# Substitutions in a minibinder against SarZ

The target was the bacterial HTH-type transcriptional regulator SarZ.

Target sequence: MNTGDIISLISKISEKTNKFIINEMKSFGIKDLAPSHGDILFVLLKNEKLTMKEISEKINKDKSTVTALIDKLIKHGYVEKTRDFKDNRVVFVTLTKKGRELKPLFEAISHNLLSTAYKDINEEESEELLKTLVKLYNNF

Starting binder sequence: SKEERAERVKATLEELLELMKQDGDSQGEAYVEFLIDQIDENPSSARSASLQAALGLLQRFWRAFFRSR

Co-folded model of the target and the binder:
Amino acid sequence: MNTGDIISLISKISEKTNKFIINEMKSFGIKDLAPSHGDILFVLLKNEKLTMKEISEKINKDKSTVTALIDKLIKHGYVEKTRDFKDNRVVFVTLTKKGRELKPLFEAISHNLLSTAYKDINEEESEELLKTLVKLYNNF
Amino acid sequence: SKEERAERVKATLEELLELMKQDGDSQGEAYVEFLIDQIDENPSSARSASLQAALGLLQRFWRAFFRSR
């Protein structure tokens, strides 16, 4: 096996992983979101509330792009804007109840992905896989 | 033992964390720190943390799961 075969395989696994996640999202009725919407929802699940500036920094996108993404998430009822009680100039983005209900769906998708992708991979194999991928990462 | 494996996996994640810091990959840093914390709270999570890190490296974090174009 040559190095080109491994890099090609990594790319194909990434493609298969993406298809799996998309199909899982469809099975839960979540069809109208781009990857960047998912990024925003994920950081809001990890953080109780964030300003637009904080979201822009965490997902590495400019404020105008984040504004458009947030507006779509508000339209679908997943997020909302709230003002800081102590300082009315501060606006936070938070998950709604509908948005928080996505957390168990994301957890189920993550579980299904891990169990599918790594079926029959034991603890020793998982450790060695990580070590090898870290070496590959360091080579680039 | 589970504890020995957990320590080896954590050491590998700490190496990855340093590489991500050198690259300025703050999202990767935060994710790897989260995985290290999981192992510190429960050494039995080392397999899950290893697999999550590996998948993140293959896919650049599952949370960007709609594939950047």

All structures and outcomes described here were predicted by computation, not measured in experiments.

## L51R

Leu51, in the binder's third helix, packed against target Tyr118 and Ser126. In the L51R variant, predicted recognition of the target was better. The binder shifted, and arginine kept both contacts while hydrogen bonding to target Ser126 and the Ile121 backbone, with a backbone hydrogen bond to Tyr118 as well. A long side chain with a polar tip probably suited this partly polar site. The variant became the parent, the best design so far and the basis for further substitutions.

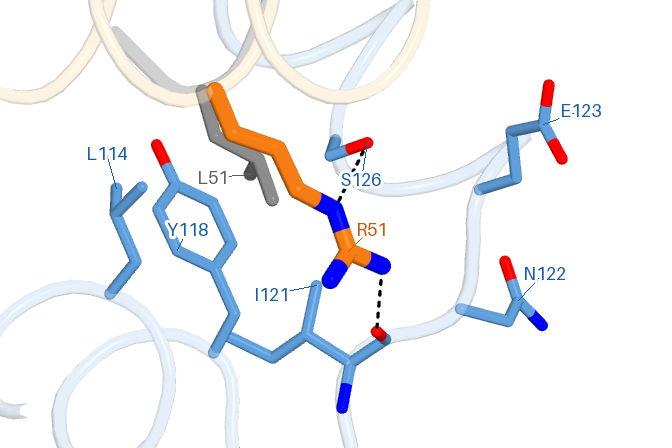
L51R beside target Tyr118, Ile121 and Ser126, with the old side chain gray, the new one orange and target residues blue. These views use one predicted model apiece and draw its polar contacts as dashes; a bond that most other predictions lack is treated as absent in the text.

## L16F/L58E

Binder Leu16, in the first helix, touched target Val134 and Tyr137, while Leu58, in the third, lay against Ile10, Ile13 and Leu133. For binding to the target, L16F/L58E was predicted to be harmful. In a shifted pose, phenylalanine kept its partners, but glutamate retained only target Ile10. A charge in this hydrophobic patch was the likelier cause, though neither substitution was tried alone.

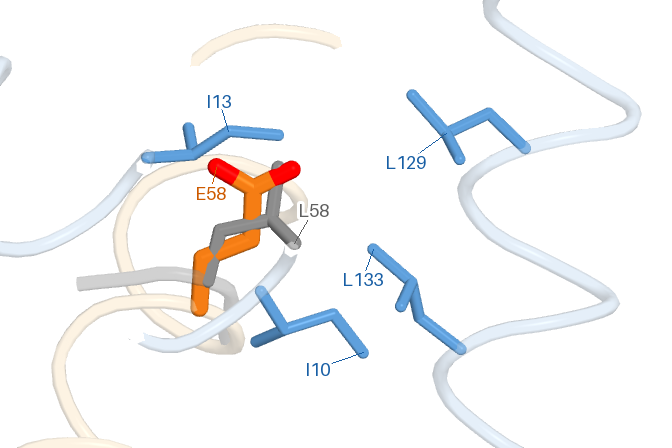
L58E among target Ile10, Ile13 and Leu133.

## R47F/S48T/R51L

In the binder's third helix, Arg47 rested on target Glu123, Ser48 grazed Leu114, and Arg51 bonded to Ile121 and Ser126. The R47F/S48T/R51L variant was expected to be about as able to bind as the parent, which was retained. Leucine gave up those hydrogen bonds and threonine made no stable contact, but phenylalanine spread across target Asn122, Glu123 and Ser126. That added packing may have offset the loss of Arg51.

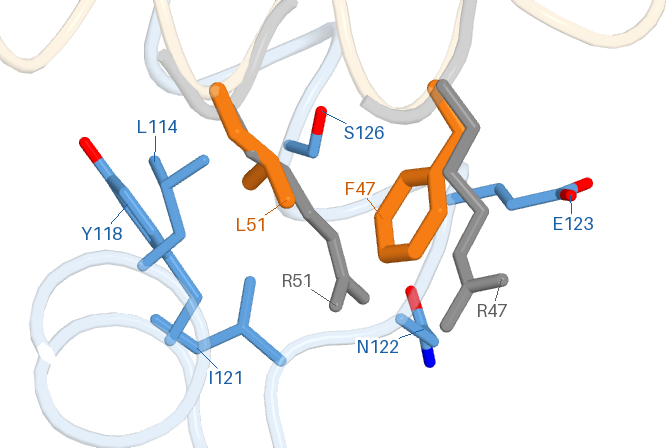
R51L and R47F near target Tyr118, Asn122, Glu123 and Ser126.

## R51Y/Q52M

Binder Arg51 hydrogen bonded to target Ser126, and the neighboring Gln52 packed on Leu114. Relative to the parent, R51Y/Q52M was predicted to disfavor complex formation. Both new side chains touched target Leu114, and tyrosine still bonded to the Ile121 backbone, but the Ser126 hydrogen bond disappeared. Either that loss or the methionine could have been responsible.

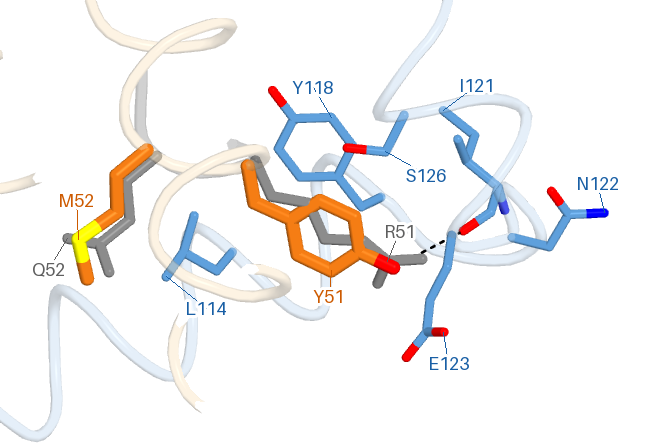
R51Y and Q52M beside target Leu114, Ile121 and Ser126.

## D25E/A53N/R67F

The binder's loop residue Asp25 brushed target Tyr137, Ala53 in the third helix packed on Leu130, and Arg67 near the C terminus had no lasting partner. The sequence containing D25E/A53N/R67F bound more loosely in the prediction. Glutamate and asparagine kept the old contacts, phenylalanine only grazed target Ser110, and binder Gln27 lost its hydrogen bond to target Asp39. A polar amide against leucine was one plausible liability.

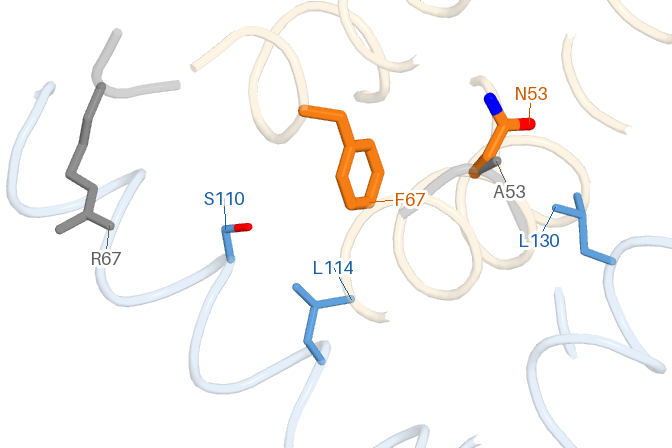
R67F and A53N near target Ser110 and Leu130, with the old binder laid onto the new pose.

## L16Y/Q59F

Binder Leu16 contacted target Val134 and Tyr137, and Gln59, just past the third helix, contacted Thr17. The L16Y/Q59F variant was expected to bind about as well as the parent and was not kept. Tyrosine held only target Val134, while phenylalanine stayed on Thr17. Apparently this pair of rings could be accommodated without offering any advantage.

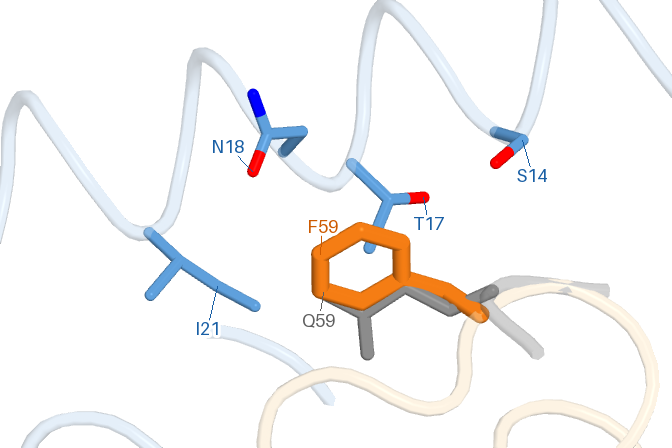
Q59F near target Ser14, Thr17 and Ile21.

## E15Q/D25A

Glu15, in the binder's first helix, leaned on target Val134, and Asp25 made slight contact with Tyr137. In the E15Q/D25A variant, predicted recognition was intact but no better, so the parent stayed. The pose shifted, with glutamine still on target Val134 and alanine making a backbone hydrogen bond to Asn60. Neither negative charge seemed essential.

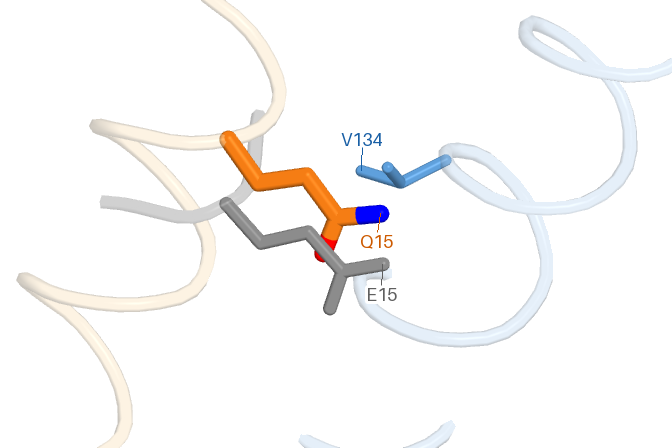
E15Q beside target Val134.

## L16R/A53V

Binder Leu16 covered target Val134 and Tyr137, and Ala53 sat against Leu130. For binding, L16R/A53V was predicted to be severely harmful. No reliable pose emerged, so the new contacts could not be read. Arginine may have brought charge onto a nonpolar surface, or branched valine may have crowded the space that alanine occupied.

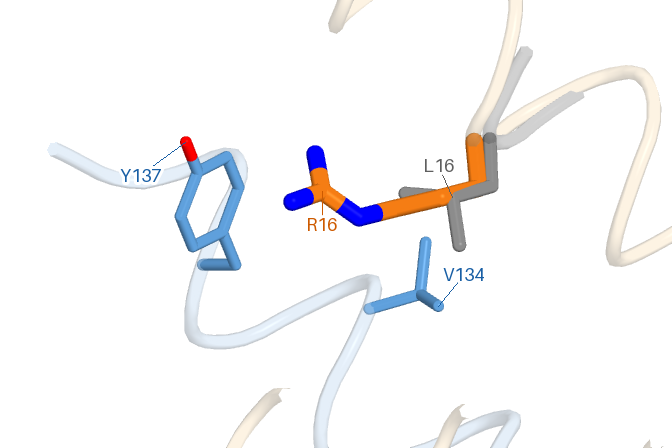
L16R with target Val134 and Tyr137.

## R51I/L57A/W62V

Besides hydrogen-bonding Arg51, this variant replaced binder Leu57, which packed on target Leu133 and Tyr137, and fourth-helix Trp62, which packed on Ile21 and Pro35. R51I/L57A/W62V was expected to leave the binder less able to bind. The pose moved: isoleucine made no hydrogen bonds, alanine scarcely reached target Tyr137, and valine lay on Ile10 and Ser11. Lost bonds and thinner packing may both have contributed.

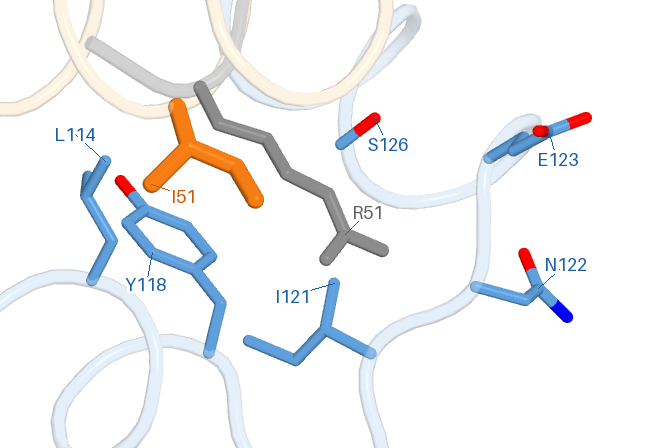
R51I near target Leu114, Tyr118 and Ser126.

## S50R/R51W/Q52M

Binder Ser50 lightly touched target Ser126, Glu127 and Leu130, next to Arg51 on Tyr118 and Ser126 and Gln52 on Leu114. Relative to the parent, S50R/R51W/Q52M was predicted to disfavor the complex. The new arginine formed a salt bridge with target Glu123 and bonded to Ser126, while tryptophan packed broadly without hydrogen bonds and methionine stayed on Leu114. The added bulk may have displaced the binder, whose Val9 and Thr12 lost contacts.

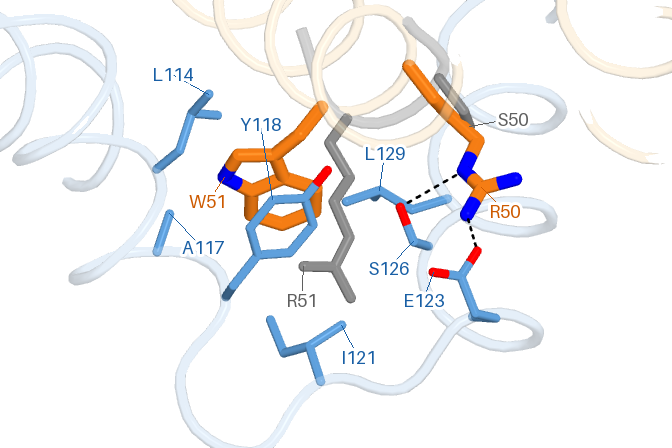
R51W and S50R near target Tyr118, Glu123 and Ser126.

## A30D

Ala30, in the binder's second helix, had no consistent target contact. The sequence containing A30D bound with essentially unchanged predicted tightness and was not adopted. Aspartate did form a salt bridge with target Lys58, but such pairs often gain little over leaving both charges in water.

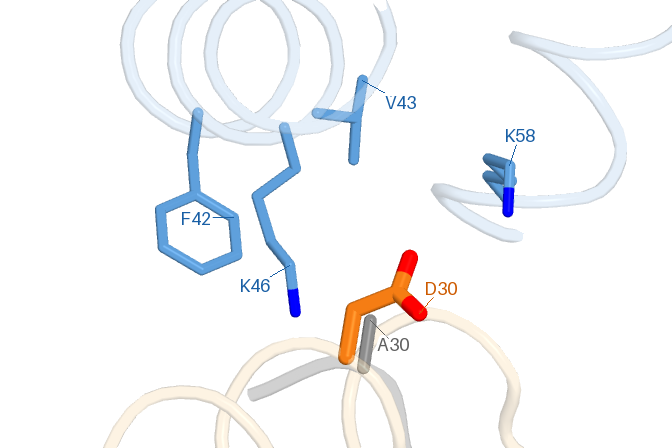
A30D near target Phe42, Lys46 and Lys58.

## M20I/Q27W/L57W

Binder Met20, in the first helix, and Leu57 both packed on target Tyr137, while second-helix Gln27 hydrogen bonded to Asp39. The M20I/Q27W/L57W variant was predicted to bind less avidly than the parent. Trp27 moved onto target Phe42, Trp57 kept Leu133 and Tyr137, and Ile20 nearly lost Tyr137. Binder Leu16 also left that ring, suggesting that packing around it had been disturbed.

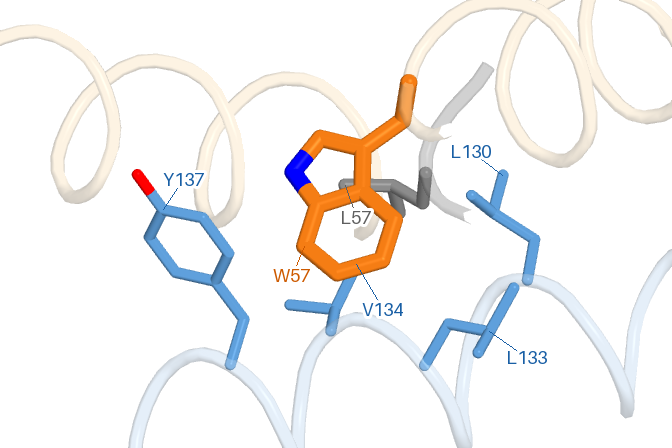
L57W beside target Leu133, Val134 and Tyr137.

## R5Q/Q27M

Arg5, in the binder's first helix, formed a salt bridge with target Glu123, and Gln27 bonded to Asp39. In the R5Q/Q27M variant, predicted recognition was better, making it the new parent. Gln5 barely reached the target, but methionine packed on its Asp39, Phe42, Val43 and Ile59, and binder Phe61 gained contacts with target Ile21, Met25 and Ala34. A flexible nonpolar chain plausibly fitted the patch at position 27, although its effect was not isolated.

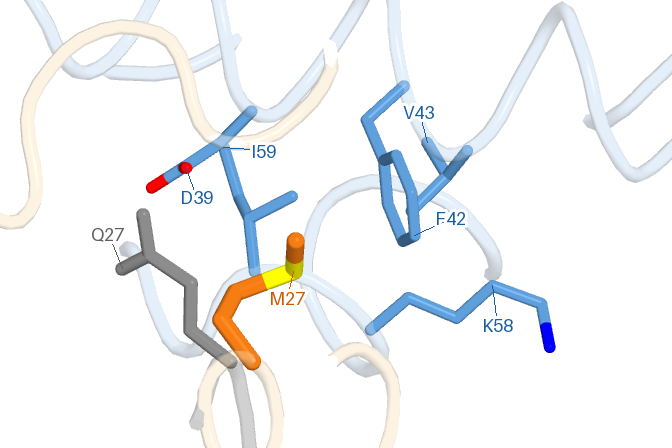
Q27M among target Asp39, Phe42, Val43 and Ile59.

## R63L

Arg63, in the binder's fourth helix, only skimmed target Asp39 and Phe42. For binding, R63L was predicted to be beneficial, and it was carried forward. Leucine itself had no steady partner, so direct contact did not explain the gain. The effect may have been indirect: binder Tyr31 now bonded to target Asp39 and packed on Phe42, and binder Gln59 bonded to the target's Ser14 backbone.

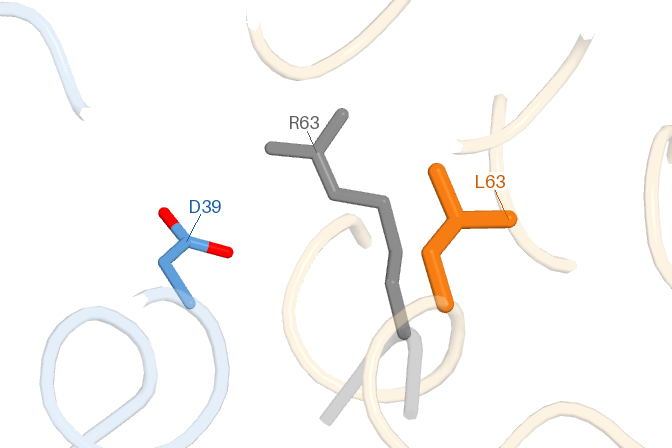
R63L near target Asp39.

## V9I/F61W/W62V

Binder Val9 touched target Glu127. In the fourth helix, Phe61 lay on target Ile21, Met25, Ala34 and Pro35, and Trp62 on Ile21 and Leu113. The V9I/F61W/W62V variant was expected to be better able to bind, and it became the parent. Isoleucine kept target Glu127, valine kept Leu113, and Trp61 extended its reach to Asn18, Ile22 and Leu33. The larger ring probably filled this site more completely. W62V had also appeared in a poorer variant, so its own contribution remained unclear.

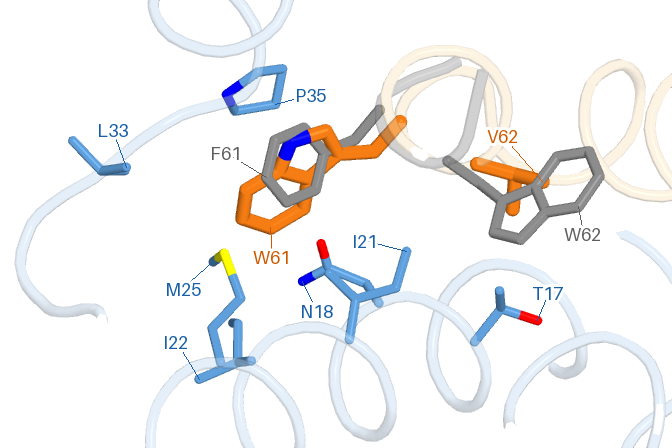
F61W and W62V near target Asn18, Ile21, Ile22, Met25 and Leu33.

## S26L/A30D

In the binder's second helix, Ser26 hydrogen bonded to the backbone of target Lys58, and Ala30 now grazed Phe42. Relative to the parent, S26L/A30D was predicted to strongly disfavor complex formation. Leucine packed on target Glu57 and Lys58 without that bond, while aspartate paired with Lys58, bonded to Asn47 and touched Phe42 and Lys46. Binder Tyr31 and Phe34 both lost contacts. Since A30D alone had been neutral, S26L was the stronger suspect, though that test used an earlier parent.

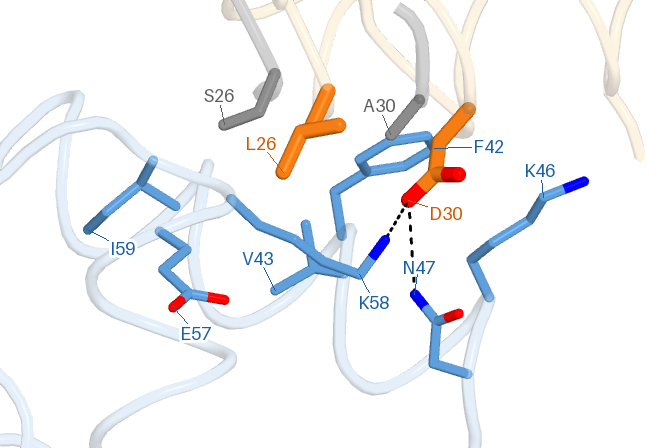
A30D and S26L near target Phe42, Lys46, Glu57 and Lys58.

## S50A

Binder Ser50 made only glancing contact with target Ser126, Glu127 and Leu130. The sequence containing S50A bound about as tightly as the parent in the prediction and was not kept. Alanine just reached target Leu130, suggesting that the serine hydroxyl had contributed little.

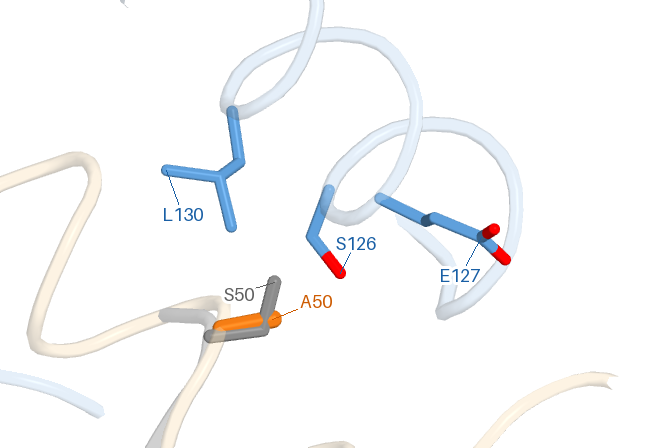
S50A near target Ser126, Glu127 and Leu130.

## The resulting design

The best design combined R5Q, V9I, Q27M, L51R, F61W, W62V and R63L. It was predicted to bind far better than the starting sequence, with a confidently modelled interface.

Final binder sequence: SKEEQAERIKATLEELLELMKQDGDSMGEAYVEFLIDQIDENPSSARSASRQAALGLLQRWVLAFFRSR

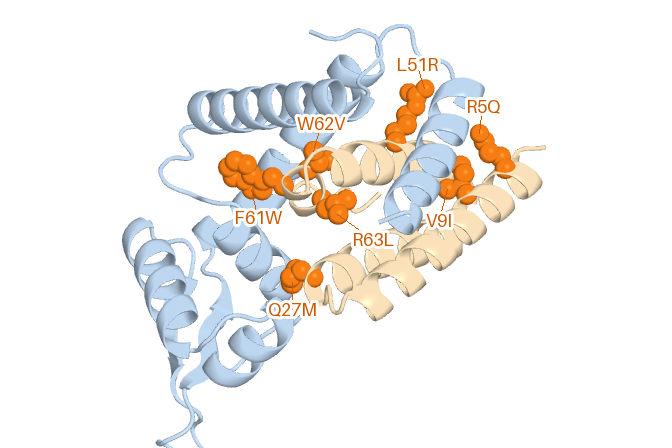
The final complex, with the target pale blue, the binder pale orange and the side chains that differ from the start as orange spheres.

## What the predictions favored

The predictions favored broad nonpolar packing, although most evidence came from combined substitutions. Binder leucines 16, 57 and 58 covered target Ile10, Leu133, Val134 and Tyr137, with a small alanine at 53 nearby. A large aromatic at binder position 61 suited the site around target Ile21, Ile22 and Met25, supported by Phe65. Flexible Met27, together with Tyr31 and Phe34, covered the surface around target Phe42.

Polar groups were favored at particular places: binder Arg51 reaching target Ser126 and the Ile121 backbone, and probably Ser26 reaching the target's Lys58 backbone. At binder position 63, leucine was preferred to arginine despite making no steady contact.

Changes to avoid, on the evidence of the poorer variants, were charges at binder positions 16 and 58, larger residues at 53, much smaller or larger ones at 57, leucine at 26, and aromatics or isoleucine at 51. An extra salt bridge was never enough to improve predicted binding.